Nanobody variants against a bacterial Rrf2 family transcriptional regulator

Target, the Rrf2 family regulator: MAQITPKKNQYALRAVFELAKHQGRGPTKICHIADAQAIPARFLEVILSKLKHSGLIDSKRGFTGGYFLTRSPDQITVGDIMSFMQGPTLTAGCAACLSKVNCPSGRRGCAFSSMWNRVNRAIFKVYDETTIQDLLENDRQLQGKRRQSATRASQTKQGHRL

Starting binder, a nanobody (VHH): DVQLVESGGGLVQAGGSLRLSCAASGFDFEFYNMYWGRQAPGKGREWVSGIRTFSLRTAYASSVKGRFTISRDNAKNTLYLQMNNLKPEDTALYYCARGRVFTPYEIDYWGQGTQVTVSS

The predicted pose of the binder on its target:
């Protein structure tokens, strides 16, 4: 079965998103990232260590330490994270081809490979077109809708009394 | 057998233009971010420009922004750098490079380079 978005990749994206929320406010503690994004702490330690090798994040030791992005969220795409976490292999495909076990095509090539290549192009096009800044802006819009809904409810209550 | 072969370098007077090309082979070019870097005599290698794979978004070092234009032709497996209004400080060996993450830390292959010399 093809798996488009493994849990490790989803957790990596959540971790980078949380760091982006704190851009310019100093390093972020791992425990804060784990709590804010509901990531198991042991998995987060491994994911952050791996992400440091991408150059997208770095860390500072000590009491005031933690993790931070090395550049602006508008210069990091979802594709940067997904490609790094996945490695050189394709994101989508036949389970036999992705695992390199029990492929009936052998050395002739796979009849499905052109179709899977097109699927992967479409997936990575969306990933590369989406910046971490885009995700931050979407989050702000959702928070704005919640505040507007709460304000309208308060205004409706006050208006009825006036 | 990944290969990146640069061409188009040469000697040019200040204010002039050059177009660099990089022919890529041995890998799936359209899935890689592509870069130009340069190394001036006695200095370290410097990132110059990059172009993303699918979105084709570009980035430039501040020293070349507005003068250089990176582009790619995925059908021809070729990366380009149009260099306009060249200055003597642009003199360097120019390298084509590839990576999967749009950062200098994930460049996994560099070409041999092509020399650009800008006379005053």

The site is largely helical. The binder's CDR1 lies against target Asn120, Arg121 and Phe124, CDR2 gathers around target Asp128, and CDR3 covers a patch that includes target Ser54, Leu56, Asp80 and Phe84. Residues are numbered sequentially along each chain, not by an antibody scheme. All structures and binding outcomes here are computed predictions, and none has been measured.

1. The first step is F54Y/V101Y. Binder Phe54 rests against target Arg121, Phe124 and Lys125, and binder Val101 against target Leu56, Asp80 and Phe84. The predicted effect on binding is strongly unfavorable, so the starting design remains the current lead. No reliable pose emerges. Both swaps add bulk and a hydroxyl, which may crowd these spots, but neither can be blamed alone.

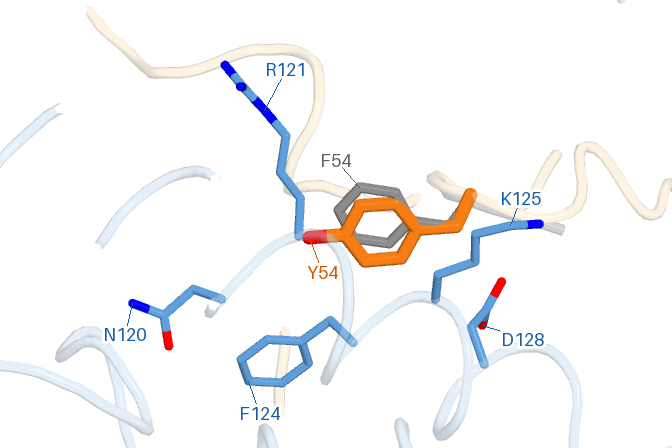
F54Y laid onto the earlier pose, with the old side chain gray, the new one orange, and target residues including Arg121, Phe124 and Lys125 blue. The close-ups each come from a single predicted structure, whose polar contacts are dashed; the discussion ignores those that don't recur across predictions.

2. R100N/E106D shortens two CDR3 side chains. Binder Arg100 hydrogen-bonds to the backbone of target Gly87 and leans on Pro88, while binder Glu106 touches target Ser54 and Phe84. Scored against the target, the variant shows a large predicted loss in affinity. It cannot be placed with confidence. Lost reach at either position could be responsible.

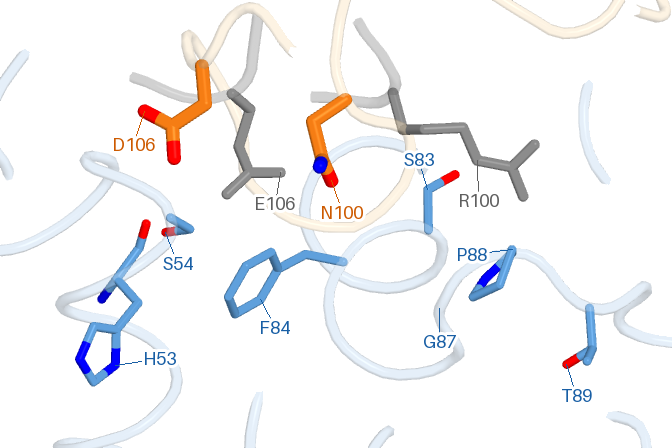
R100N/E106D overlaid on the earlier pose, near target Ser54, Phe84, Gly87 and Pro88.

3. T103D puts a charge in place of binder Thr103, which only grazes target Ser54 and Arg71. The swap is likely a major setback. It yields no dependable pose, and such faint starting contacts do not explain why. Threonine's branched, neutral side chain may help shape CDR3.

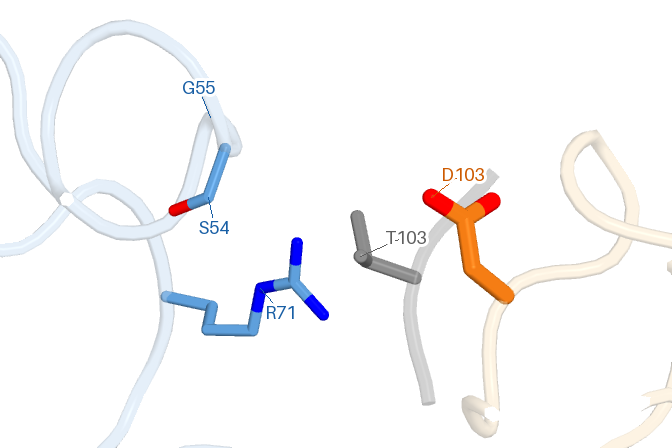
T103D beside target Ser54, Gly55 and Arg71.

4. S55N alters binder Ser55, which hydrogen-bonds to target Asp128 through both backbone and side chain and also touches Glu129. The modelled effect is highly unfavorable. The binding mode becomes uncertain, perhaps because a longer amide cannot fit where the small hydroxyl meets the carboxylate.

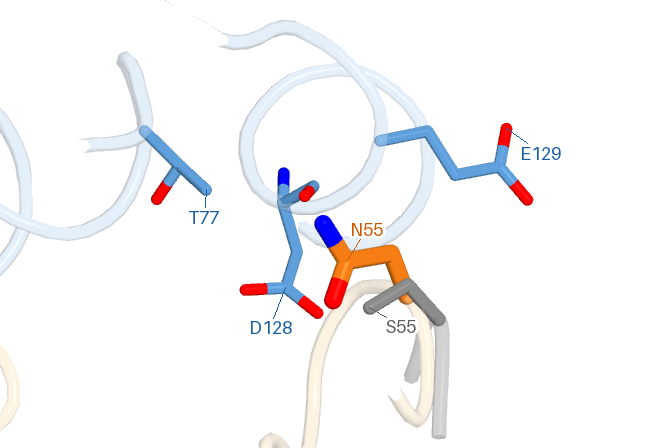
S55N superimposed on the earlier pose, with target Thr77, Asp128 and Glu129.

5. Y105E replaces binder Tyr105, which just brushes target Gly55. The variant shows a computed gain in affinity and becomes the current lead. The glutamate itself only skims target Ser54 and Gly55, but binder Thr103 now hydrogen-bonds to the backbone of target Ser54 and sits against Leu56. Removing the bulky ring may let the loop settle closer.

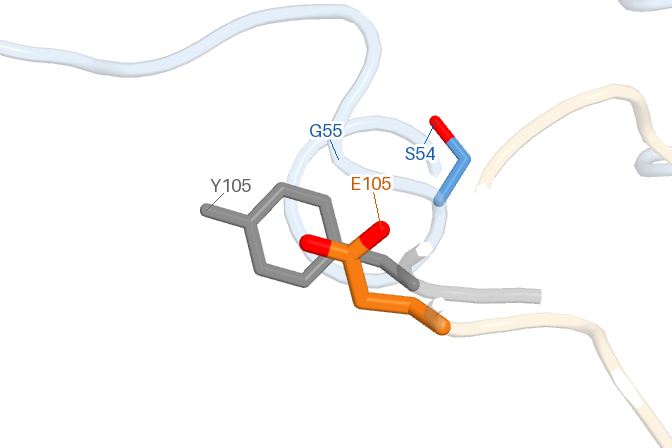
Y105E next to target Ser54 and Gly55.

6. F54L removes the ring of binder Phe54, which in the current lead contacts target Phe124, Lys125 and Asp128 and makes a backbone hydrogen bond to the last. This is likely a severe setback. No trustworthy pose is found. Leucine is hydrophobic too, so the surface probably calls for a flat aromatic face in particular.

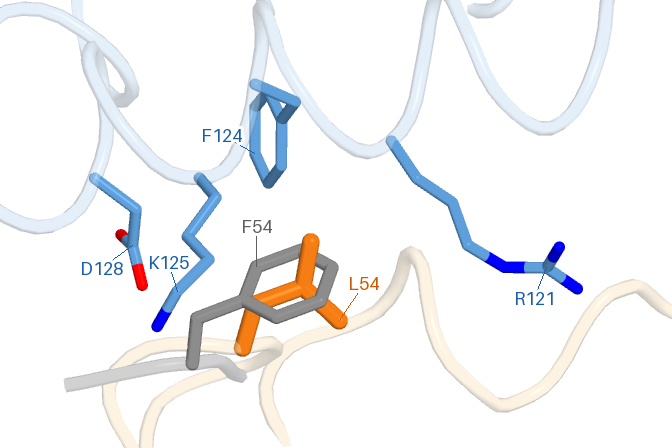
F54L among target Arg121, Phe124, Lys125 and Asp128.

7. F102V changes binder Phe102, whose backbone hydrogen-bonds to target Arg71 and Asp80. The prediction is sharply unfavorable, with no well-defined complex. Valine has the same backbone groups, so the contacts alone do not account for this. The ring may support the loop shape that presents those groups.

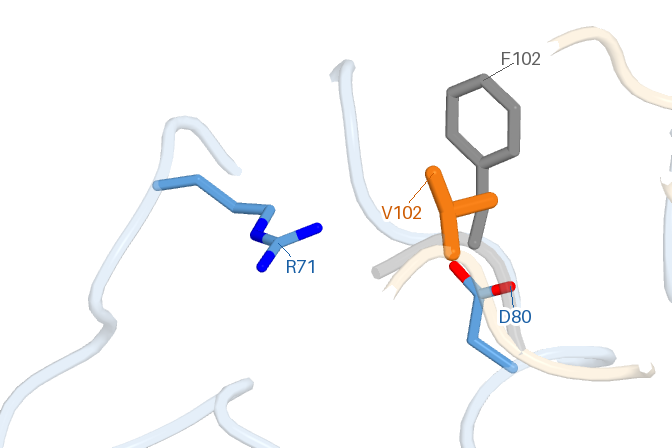
F102V with target Arg71 and Asp80.

8. V101W enlarges binder Val101, which lies against target Asp80 and Phe84. A steep loss in affinity is predicted, and the variant has no convincing placement. The indole is probably too large for the space, a reading consistent with the tyrosine tried here in step 1.

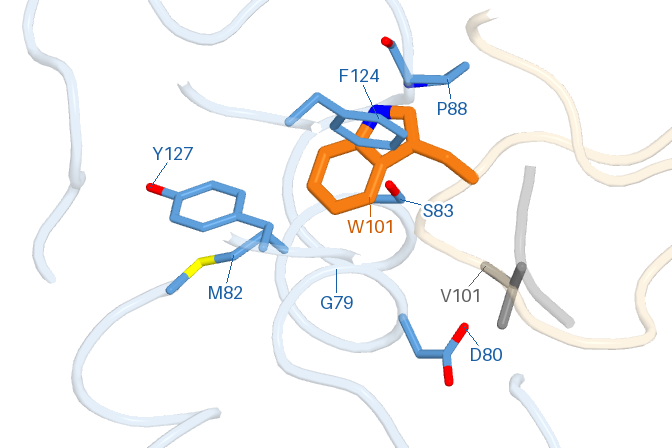
V101W laid onto the earlier pose, amid target residues including Asp80, Ser83, Phe124 and Tyr127.

9. E30D trims binder Glu30, which lies along target Arg121 and forms a salt bridge with it. The swap is likely a wash and is not carried forward. Aspartate keeps the bridge but loses the packing, while binder Asp28 gains a bridge to the same arginine. Charge appears to matter more than length here.

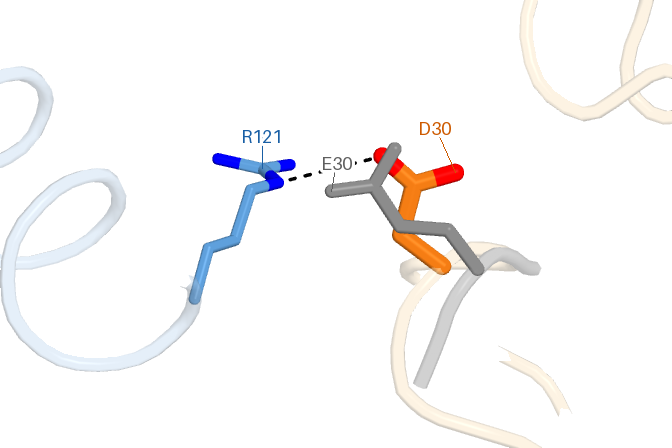
E30D facing target Arg121.

10. T103A cuts back binder Thr103, now hydrogen-bonded to the backbone of target Ser54 and in contact with Leu56. The computed effect is very unfavorable. Alanine makes only glancing contact with target Ser54 and Arg71. Threonine seems to serve twice, with a hydroxyl for the backbone and a methyl for the leucine, a pairing that neither alanine nor aspartate supplies.

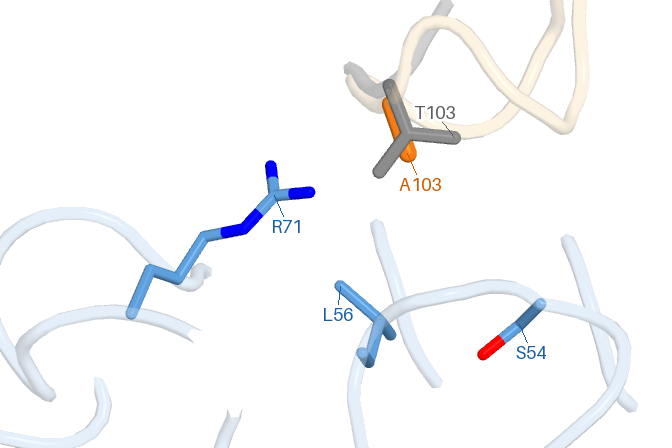
T103A near target Ser54, Leu56 and Arg71.

11. R57K/E106Q changes two loops. Binder Arg57 lies loosely by target Thr77, Asp128, Glu129 and Thr131, and binder Glu106 rests on target Phe84. The variant shows a predicted gain in affinity, and both swaps join Y105E in the current lead. The lysine scarcely reaches target Thr131, whereas the glutamine hydrogen-bonds to the backbone of target His53 and contacts Ser54 and Phe84. Binder Glu105 also settles onto target Gly55. An amide can donate a hydrogen bond where a carboxylate cannot, which may explain the gain, though neither swap is tested alone.

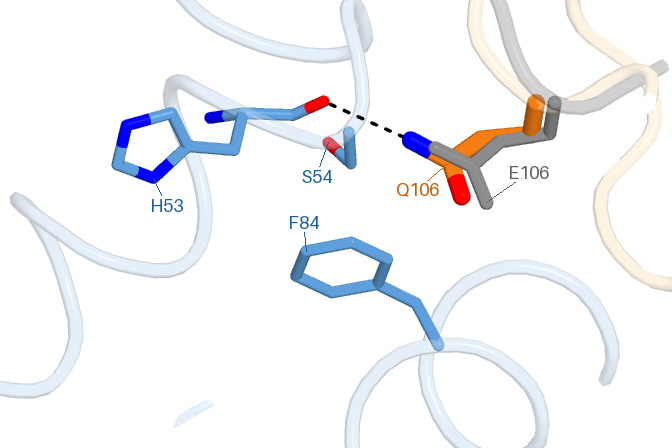
E106Q with target His53, Ser54 and Phe84.

12. R52Y/F54W acts on CDR2. Binder Arg52 forms salt bridges with target Asp80 and Asp128 and hydrogen-bonds to Thr77 and the Gln75 backbone. Binder Phe54 lies against target Arg121, Phe124, Lys125 and Asp128. The pair is likely a large setback, and no credible pose results. Tyrosine cannot replace the charge between two aspartates, and tryptophan may be oversized, but their shares cannot be separated.

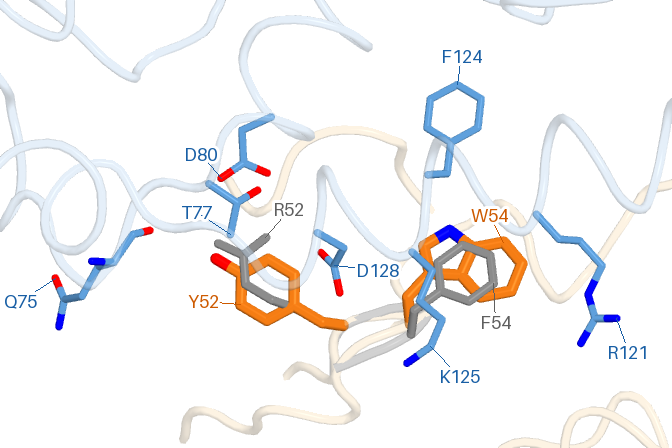
R52Y/F54W overlaid on the earlier pose, with target residues including Thr77, Asp80, Phe124 and Asp128.

13. F54Y/S55K changes that same binder phenylalanine along with binder Ser55, which hydrogen-bonds twice to target Asp128. The predicted effect is unfavorable. The tyrosine sits against target Asp128 and Glu129, and the lysine finds no lasting partner. Elsewhere, binder Glu30, Phe31 and Arg52 lose, respectively, the salt bridge to target Arg121, the packing with Asn120 and the hydrogen bond to Thr77. New links from binder Asp28 to target Arg121, and from binder Arg100 to target Ser83 and Asp128, apparently do not compensate. Either swap could drive the rearrangement.

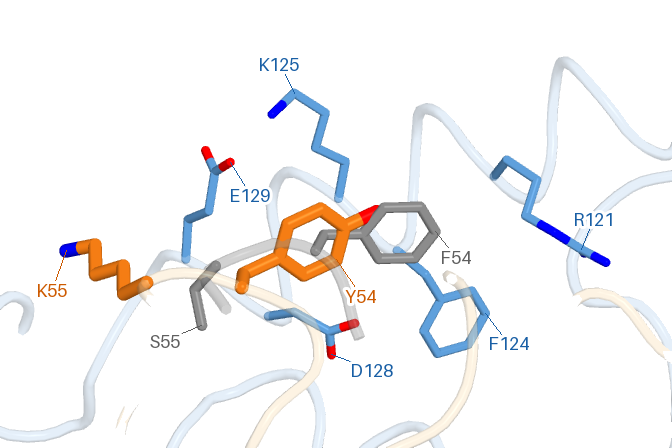
F54Y/S55K beside target Arg121, Phe124, Lys125, Asp128 and Glu129.

14. Q106I replaces binder Gln106, which hydrogen-bonds to the target's His53 backbone and touches Ser54 and Phe84. The variant shows a large computed loss in affinity. The pose moves, leaving isoleucine only just in reach of target Ser54. Binder Thr103 loses its hold on target Ser54 and Leu56, and binder Val101 loses contact with target Ser83. A long polar side chain here probably helps position much of CDR3.

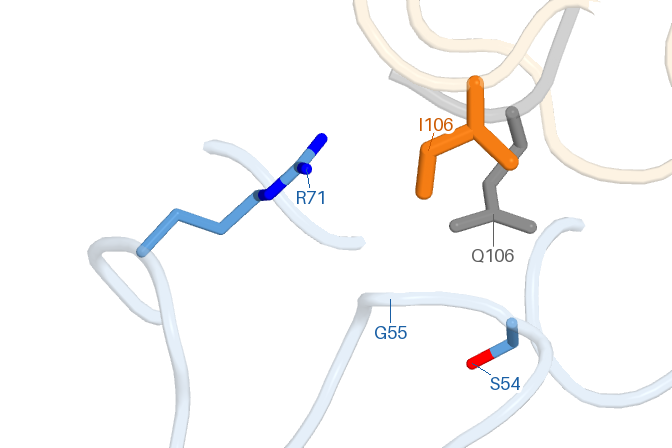
Q106I with the old binder laid onto the new pose, near target Ser54, Gly55 and Arg71.

15. T53P swaps binder Thr53, which has only marginal contact with target Asp128. It is likely an improvement, and the variant becomes the current lead. Proline fits against that aspartate. Its ring also restricts the backbone, which may steady binder Arg52, Phe54 and Ser55 around the same target residue.

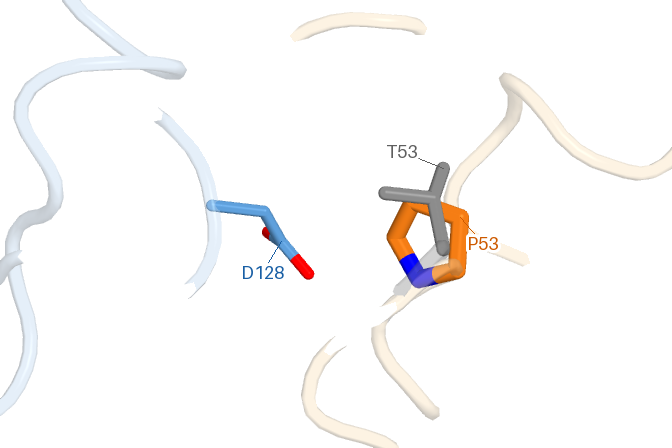
T53P next to target Asp128.

16. E105Q removes the charge from binder Glu105, which rests against target Gly55. Essentially no effect on binding is predicted, and the current lead keeps its glutamate. Glutamine lightly touches target Ser54 and Gly55. This suggests that step 5 owes more to losing tyrosine than to gaining a charge.

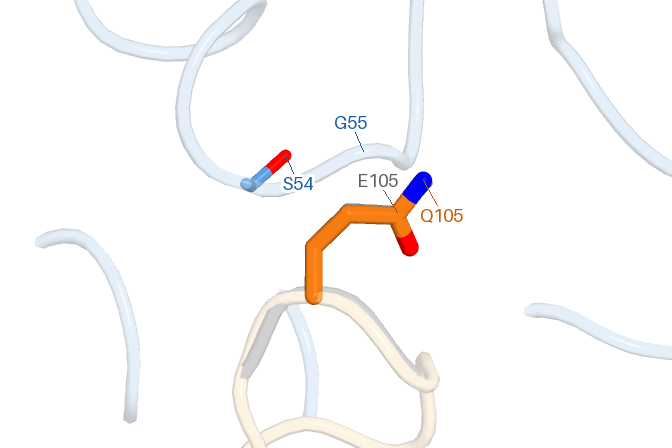
E105Q beside target Ser54 and Gly55.

The best design overall comes from step 15. It carries T53P/R57K/Y105E/E106Q, has a confidently modelled interface, and is predicted to bind far better than the start.

Final sequence: DVQLVESGGGLVQAGGSLRLSCAASGFDFEFYNMYWGRQAPGKGREWVSGIRPFSLKTAYASSVKGRFTISRDNAKNTLYLQMNNLKPEDTALYYCARGRVFTPEQIDYWGQGTQVTVSS

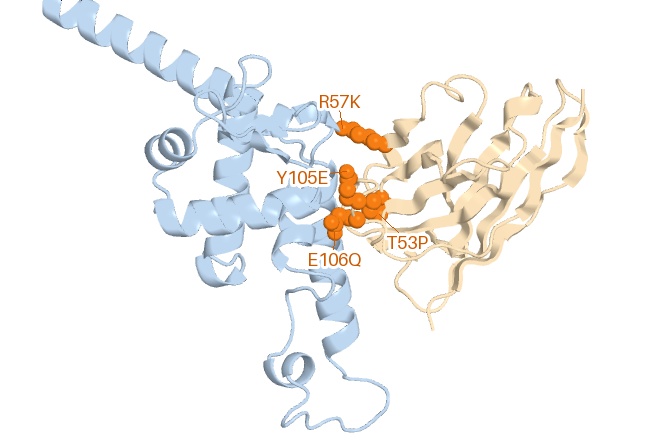
The whole final complex, with the target pale blue, the binder pale orange, and the side chains that differ from the start as orange spheres.

Against this target, the predictions favor a CDR2 fitted closely around target Asp128. That means binder Arg52 to bridge it and target Asp80, proline at 53, phenylalanine at 54 against the helix bearing target Phe124, and a small hydrogen-bonding serine at 55. In CDR1, binder Phe31 lies on the same helix, and either acidic residue at 30 can pair with target Arg121.

In the binder's CDR3, they favor a compact valine at 101, phenylalanine at 102, and threonine at 103 and glutamine at 106 to hydrogen-bond to the target backbone at Ser54 and His53. Binder position 105 takes glutamate or glutamine in preference to tyrosine, and Lys57 is peripheral. The binder changes to avoid are large aromatics at 101, leucine at 54, valine at 102, longer side chains at 55, and loss of the hydrogen-bonding groups at 103 and 106. Replacing Arg52 or Arg100, shortening 106 or enlarging the ring at 54 also looks risky, although those swaps appear only in pairs.